# Minibinder mutations against an Hpt domain-containing protein

The target was an Hpt domain-containing protein from uncultured Tateyamaria sp.: MTQDLIDTATYTELCDAMGADFVAELVNTFLEDAPNMIAALKLGASNGDVDAYRRAAHSIKSNAEVFGAAPLAKQAREMELTGLPVANPPIPTLEAIYADTVRCLRALRDA

The starting design was an 81-residue minibinder: MSEIEKAKEEVEELIEEFKEYMKGDRKPEKLVVEMLEESGILDDEEAAKELREILKDEDADPMGLVKFIMKLRKIVKEKEQ

The predicted pose of the binder on its target:
């Protein structure tokens, strides 16, 4: 009941298919890459580069879906679909969800 | 060996090739498509279209390949019914 950040069924099926040790390596890859995706999102917003902003949002959404990180994927999908707003892109909201998602993924990886 | 059993073996082989790709040993993009075409799983036009759209949309991203593989595995499981 505290699995709101990660769909446990999705994560378990990934482990069943690929092995828990390999999924731990996939988590490590995501945790290493995600800060760069968020930085690209920020840079796109800062430069007014709508395409770069959408591409970064798409990457975050796609990676989150692999692990069943539904709230992160949902926020990233909304940003991809709506595009770069004139003001106040919801990057702080995405970052807050990401921080919670990281804690959950680390707990699943280390279990 | 039935067509479903062949498809399941191909998915398992694809998973192992993806693991080798993650180690930096391979360039899997064309190989993955060629394996799927040879397996016959793409003979279902609707399944093949869906998988190609996923692959095109997840271009070159390792996590996109994971999504593709997991979708393929699901399709194979559904065909057992």
């Amino acid at each position: 009941m505290t699995q709101d950040l990660i769909d446990t069924a999705t994560y378990t099926e990934l482990c069943d298919a690929m092995g828990a040790d390999f999924v731990a390596e996939l988590v490590n890859t995501f945790l290493e890459d995600a800060p760069n995706m968020i930085a690209a999102l920020k840079l796109g917003a800062s430069n007014g580069d709508v395409d770069a902003y959408r591409r970064a949002a798409h990457s975050i959404k796609s990676n989150a879906e692999v692990f069943g990180a539904a709230p992160l994927a949902k926020q990233a999908r909304e940003m991809e679909l709506t595009g770069l707003p004139v003001a106040n892109p919801p990057i702080p909201t995405l970052e807050a969800i990401y921080a919670d998602t990281v804690r959950c993924l680390r707990a699943l990886r280390d279990a | 060996m039935s067509e479903i059993e062949k498809a399941k073996e191909e998915v398992e082989e694809l998973i192992e090739e993806f693991k080798e790709y993650m180690k930096g040993d391979r360039k899997p993009e064309k190989l993955v498509v060629e394996m799927l075409e040879e397996s016959g799983i793409l003979d279902d036009e609707e399944a093949a279209k869906e998988l190609r759209e996923i692959l095109k949309d997840e271009d070159a991203d390792p996590m996109g390949l994971v999504k593709f593989i997991m979708k393929l595995r699901k399709i194979v499981k559904e065909k057992e019914q």

The site lay on target helices, where Leu14, Ala17, Met18, Phe22, Leu26, Phe30, Val66 and Phe67 formed a hydrophobic surface bordered by polar residues such as Glu13, Glu25, Ser62, Asn63 and Glu65. The binder faced it with helices 1 and 4 and a loop. All structures and effects on binding were computed, not measured.

Mutations always refer to the binder. Each trial was made on, and compared with, the working design, meaning the best one up to that point.

## Trial 1: methionine 22 to isoleucine, arginine 73 to glutamine

Met22, in helix 1, lay against target Phe22. Arg73, in helix 4, touched target Ala17 and formed a salt bridge with Glu13. Predicted binding was diminished by these mutations.

Ile22 kept its contact, but Gln73 only grazed target Ala17, and binder Lys77 also lost its bridge to target Glu13. The loosened end of helix 4 may explain the decline.

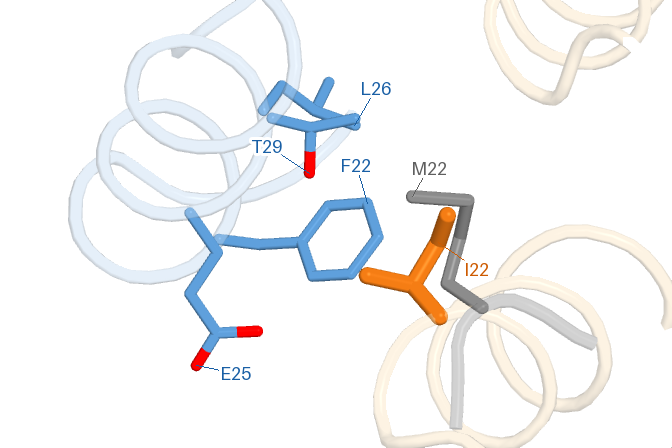
Methionine 22 to isoleucine, with the old side chain gray, the new one orange, and target Phe22, Glu25, Leu26 and Thr29 blue. In every panel, a dashed line is a polar contact in that particular model; the description keeps to bonds found in a majority of the models.

## Trial 2: phenylalanine 18 to arginine, lysine 19 to methionine, isoleucine 69 to methionine

All three original residues touched target Met18, with Lys19 hydrogen-bonding to its backbone. Phe18 and Lys19 also met target Phe22, and Phe18 reached Leu26. Of the two designs, the better predicted binder was the working design.

Met69 still touched target Met18, but neither Arg18 nor Met19 held a stable contact. Arginine probably suited this greasy patch poorly, and methionine cannot supply lysine's hydrogen bond.

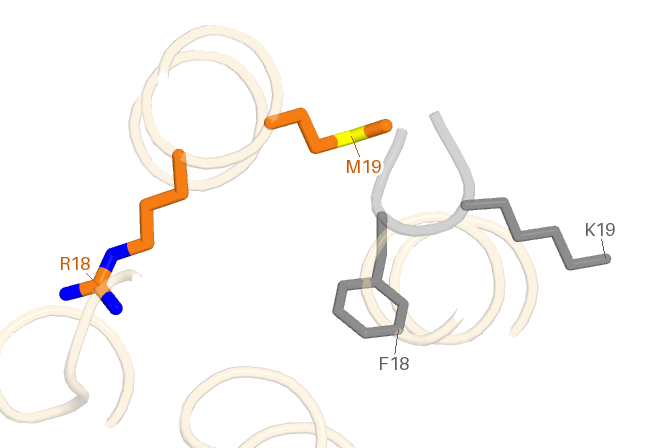
Phenylalanine 18 to arginine and lysine 19 to methionine, with the old binder laid onto the new pose and no target residue near enough to draw.

## Trial 3: methionine 22 to phenylalanine, glycine 64 to aspartate

Met22 touched only target Phe22, and Gly64, in helix 4, had no lasting contact. Per the model, the pair probably enhanced recognition of the target, and it was carried forward.

The new ring spread across target Phe22, Glu25, Leu26 and Thr29, while Asp64 hydrogen-bonded to target Ser62. Broader packing, the added polar anchor or both could have helped.

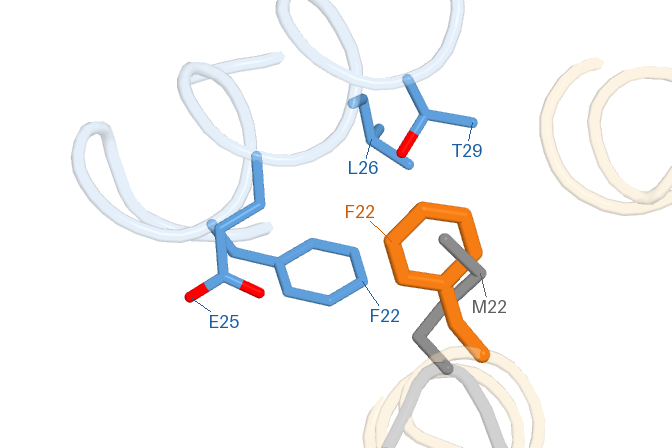
Methionine 22 to phenylalanine, beside target Phe22, Glu25, Leu26 and Thr29.

## Trial 4: isoleucine 15 to leucine, methionine 63 to isoleucine, valine 66 to tyrosine

Ile15 rested on target Ala17 and Met18. In helix 4, Met63 contacted target Leu26, Asn63, Val66 and Phe67, and binder Val66 contacted target Met18 and Val66. Frankly, the mutant looked like a large step backward in the predictions.

It could not be placed reliably on the target, so no contacts explain the result. A bulky tyrosine or a branched isoleucine may have fitted the center badly.

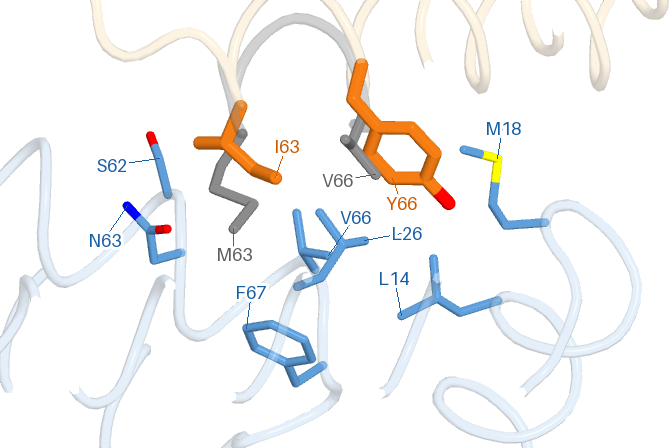
Methionine 63 to isoleucine and valine 66 to tyrosine, near target Met18, Leu26, Val66 and Phe67.

## Trial 5: isoleucine 15 to valine, valine 66 to threonine

Both original residues helped cover target Met18, with Ile15 also on target Ala17 and binder Val66 on target Val66. The mutations weakened predicted binding.

Val15 lost target Ala17, Thr66 lost target Met18, and binder Arg73 lost its salt bridge. A shorter side chain and a hydroxyl in a nonpolar setting plausibly made a poorer fit.

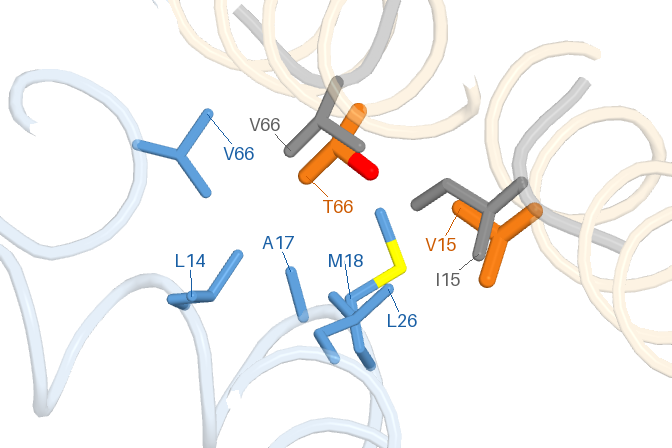
Valine 66 to threonine and isoleucine 15 to valine, near target Ala17, Met18, Leu26 and Val66.

## Trial 6: phenylalanine 18 to lysine, aspartate 61 to asparagine, methionine 63 to phenylalanine

Phe18 touched target Phe22 and Leu26, the loop residue Asp61 hydrogen-bonded to target Asn63, and Met63 sat in the hydrophobic center. Between variant and working design, the predictions favored the working design by far.

No trustworthy pose emerged. A positive charge at position 18 was a suspect, as in trial 2, though neither trial isolated it.

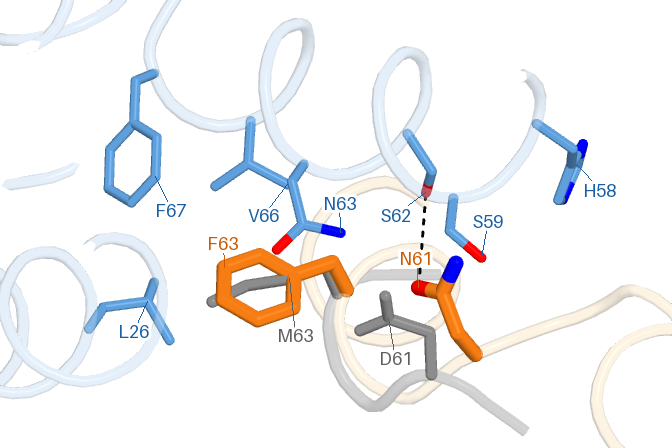
Methionine 63 to phenylalanine and aspartate 61 to asparagine, near target Leu26, Ser62, Asn63 and Phe67.

## Trial 7: methionine 63 to tyrosine, arginine 73 to leucine

Met63 lay among target Leu26, Asn63, Val66 and Phe67, while Arg73 bridged to target Glu13 and touched Ala17. According to the model, the changes probably left recognition intact, and the working design stayed.

Tyr63 kept those neighbors and hydrogen-bonded to the backbone of target Leu26. Leu73 retained only target Ala17. Either gains offset losses or the salt bridge was dispensable.

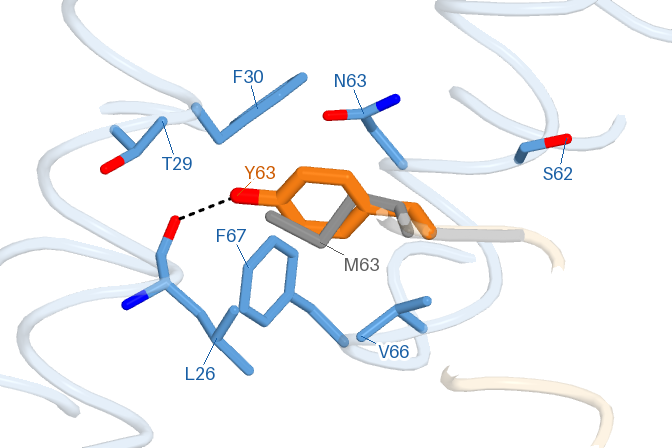
Methionine 63 to tyrosine, among target Leu26, Asn63, Val66 and Phe67.

## Trial 8: lysine 19 to valine, aspartate 64 to tyrosine

Lys19 touched target Met18 and Phe22 and bonded to the Met18 backbone. Asp64 bonded to target Ser62. As modelled, this mutant looked like a setback.

Val19 kept only target Phe22. Tyr64 leaned on target His58 and Ser62 and bonded to Ser59, which apparently did not make up for the original hydrogen bonds.

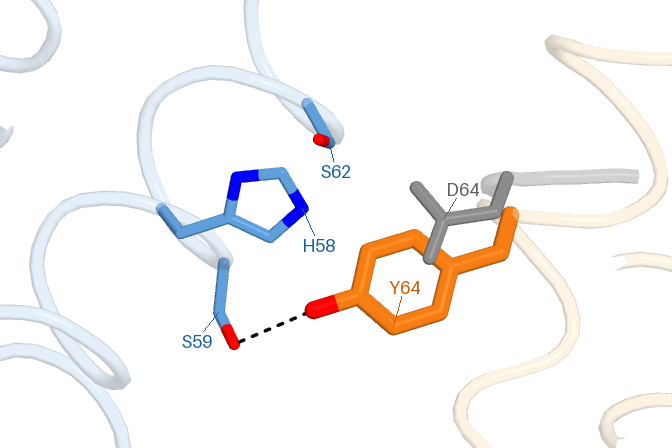
Aspartate 64 to tyrosine, beside target His58, Ser59 and Ser62.

## Trial 9: lysine 23 to arginine, arginine 73 to tyrosine, lysine 74 to arginine

Lys23, in helix 1, brushed target Glu25, Arg73 met target Glu13 and Ala17, and Lys74 had no steady partner. Predicted binding was enhanced, and this variant became the working design.

Arg23 lay on target Phe22 and formed a salt bridge with Glu25. Tyr73 covered target Glu13 and Ala17, while Arg74 took over the Glu13 bridge from binder Arg73 and Lys77. Arginine's reach probably suited both acidic edges.

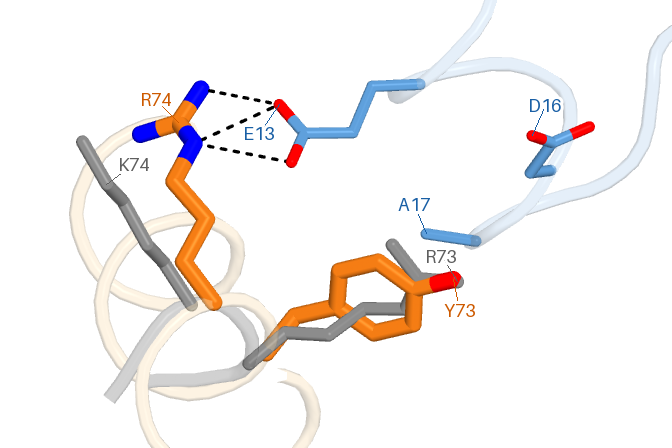
Arginine 73 to tyrosine and lysine 74 to arginine, beside target Glu13, Asp16 and Ala17.

## Trial 10: lysine 19 to tyrosine, arginine 23 to serine, aspartate 64 to histidine

These residues made polar links to the target: Lys19 to the Met18 backbone, Arg23 to Glu25, and Asp64 to His58 and Ser62. Of the two designs, the working design was the much better predicted binder.

Tyr19 and His64 made no persistent contact, and Ser23 scarcely reached target Phe22. Losing these anchors together probably caused the fall.

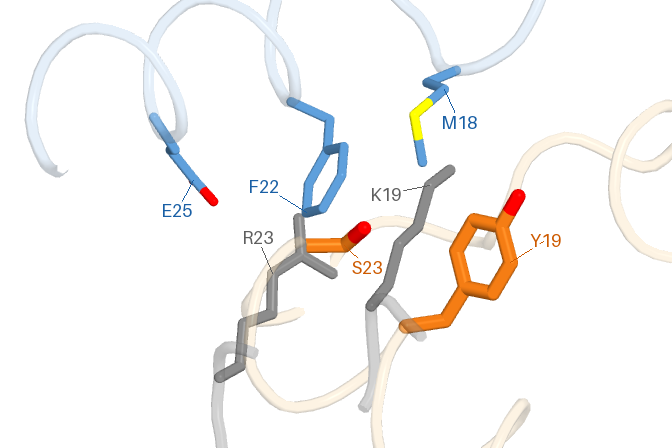
Lysine 19 to tyrosine and arginine 23 to serine, near target Met18, Phe22 and Glu25.

## Trial 11: aspartate 59 to glutamine, aspartate 61 to glutamine, methionine 63 to phenylalanine

In the loop, Asp59 had no regular partner and Asp61 bonded to target Asn63. Met63 occupied the center. Per the model, recognition was probably unchanged, and the mutations were not kept.

Gln59 stayed free, Gln61 bonded to target Ser59 instead, and Phe63 kept most of methionine's neighbors. Phenylalanine alone was therefore unlikely to explain trial 6.

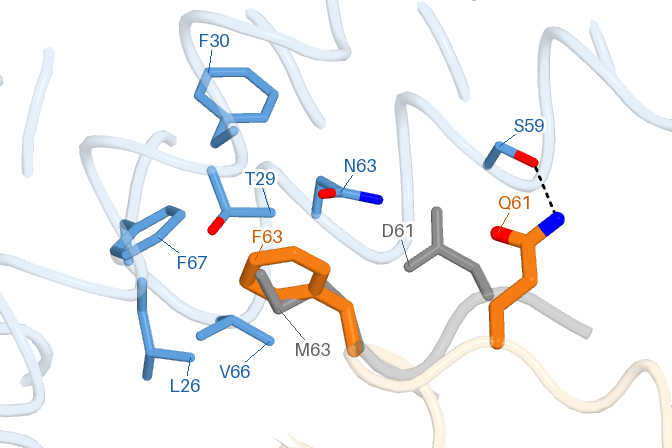
Methionine 63 to phenylalanine and aspartate 61 to glutamine, near target Leu26, Ser59, Asn63 and Phe67.

## Trial 12: phenylalanine 22 to methionine, arginine 23 to lysine, aspartate 57 to glutamate

Binder Phe22 spanned target Phe22, Glu25, Leu26 and Thr29, Arg23 bridged to target Glu25, and the loop's Asp57 had no steady contact. In the predictions, the mutant looked like a step backward.

Met22 reached only target Phe22 and Leu26, and neither Lys23 nor Glu57 engaged. This suggested that the ring, the arginine or both mattered, and that charge alone did not secure the bridge.

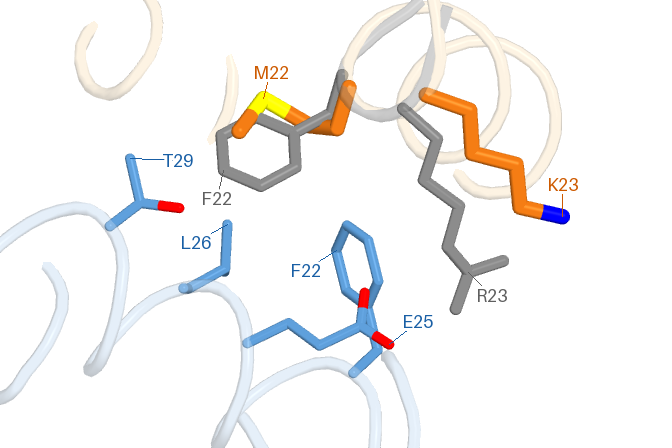
Phenylalanine 22 to methionine and arginine 23 to lysine, beside target Phe22, Glu25, Leu26 and Thr29.

## Trial 13: lysine 67 to asparagine, methionine 70 to tryptophan, tyrosine 73 to isoleucine

Along helix 4, Lys67 touched target Ser62 and Val66 and bridged to Glu65. Met70 and Tyr73 covered target Glu13 and Ala17, with Met70 also on Leu14. Predicted binding was sharply diminished.

Asn67 only bonded to the backbone of target Ser62, Trp70 lost target Ala17, and Ile73 disengaged. The large tryptophan may have disturbed the helix's seating, but its share is uncertain.

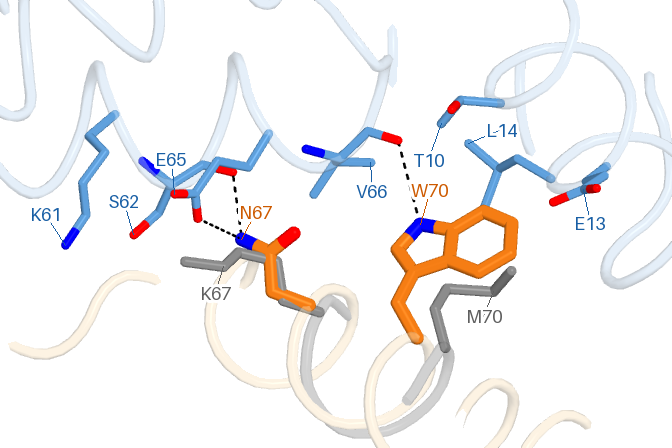
Methionine 70 to tryptophan and lysine 67 to asparagine, near target Glu13, Leu14, Ser62 and Glu65.

## Trial 14: isoleucine 15 to valine, lysine 19 to arginine

Ile15 touched target Ala17 and Met18, and Lys19 held target Met18 and Phe22. Neither design was the clearly better predicted binder, so the working design stood.

Val15 again lost target Ala17, but Arg19 preserved the hydrogen bond to the target's Met18 backbone, probably the useful feature here. Tolerance of Val15 also cast suspicion on Thr66 in trial 5.

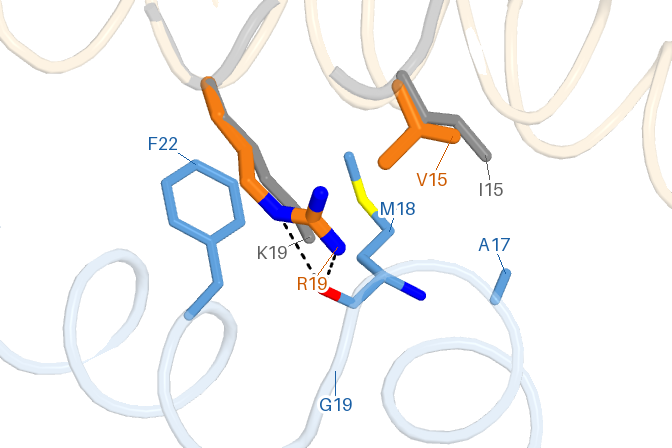
Lysine 19 to arginine and isoleucine 15 to valine, near target Ala17, Met18, Gly19 and Phe22.

## Trial 15: aspartate 44 to glutamine, methionine 63 to phenylalanine, phenylalanine 68 to alanine

Asp44, in a loop, and Phe68, in helix 4, had no stable target contacts. Met63 touched target Leu26, Ser62, Asn63, Val66 and Phe67. The model indicated that these mutations probably enhanced recognition, and all were carried forward.

Phe63 gave up target Ser62 but reached Thr29 and Phe30, while Gln44 and Ala68 stayed off the target. Since Phe63 brought no gain in trial 11, its companions may have mattered, perhaps with Ala68 letting helix 4 settle differently.

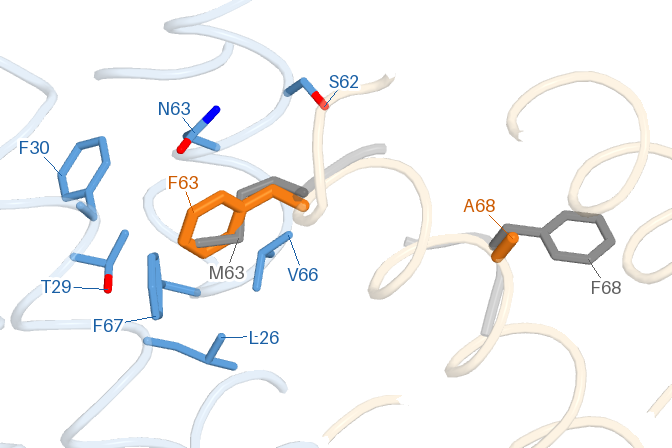
Methionine 63 to phenylalanine and phenylalanine 68 to alanine, near target Leu26, Thr29, Phe30 and Phe67.

## Trial 16: aspartate 59 to lysine, valine 66 to leucine, lysine 67 to glutamate

Asp59 was unengaged, binder Val66 touched target Met18, Leu26 and Val66, and Lys67 bridged to target Glu65. As computed, the mutant looked like a wash, and it was not adopted.

Lys59 stayed free and Leu66 kept valine's partners. Glu67 put a like charge beside target Glu65, and the contacts do not clearly explain why this was tolerated.

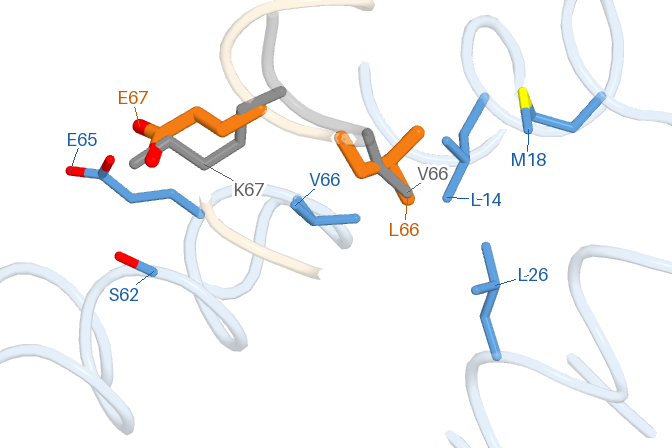
Valine 66 to leucine and lysine 67 to glutamate, near target Met18, Leu26, Glu65 and Val66.

## The final design

The best design combined trials 3, 9 and 15, and was predicted to bind far better than the start, with a confidently modelled interface: MSEIEKAKEEVEELIEEFKEYFRGDRKPEKLVVEMLEESGILDQEEAAKELREILKDEDADPFDLVKAIMKLYRIVKEKEQ

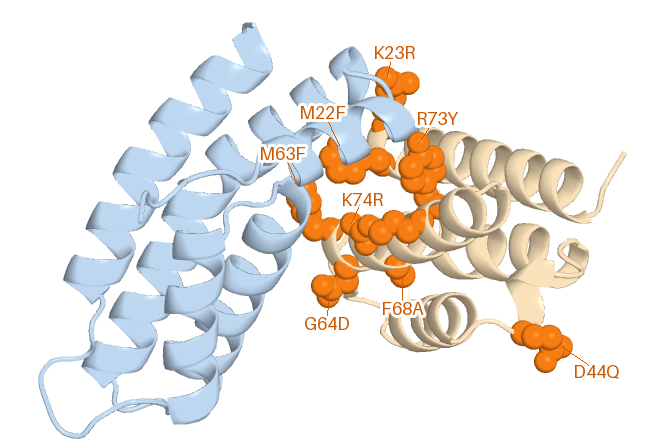
The whole final complex, with the target pale blue, the binder pale orange and side chains that differ from the start as orange spheres.

## What this target wants from a binder

The predictions favored a hydrophobic center. Binder position 63 took methionine or an aromatic ring against target Leu26, Val66 and Phe67, and position 22 favored phenylalanine across target Phe22 to Thr29. Around these, the favored designs had Phe18, isoleucine or valine at 15, valine or leucine at 66, and Met70 and Tyr73 over target Ala17.

At the rim, they favored lysine or arginine at 19 for the target's Met18 backbone, arginines at 23 and 74 for target Glu25 and Glu13, and Asp64 for target Ser62. The bonds made by binder Asp61 and Lys67 seemed more negotiable.

Predicted binding fell in variants with a positive charge at 18, an uncharged residue at 19, an aromatic at 64, threonine or tyrosine at 66, or tryptophan at 70. These are the changes to avoid first, although each was tested only alongside other mutations.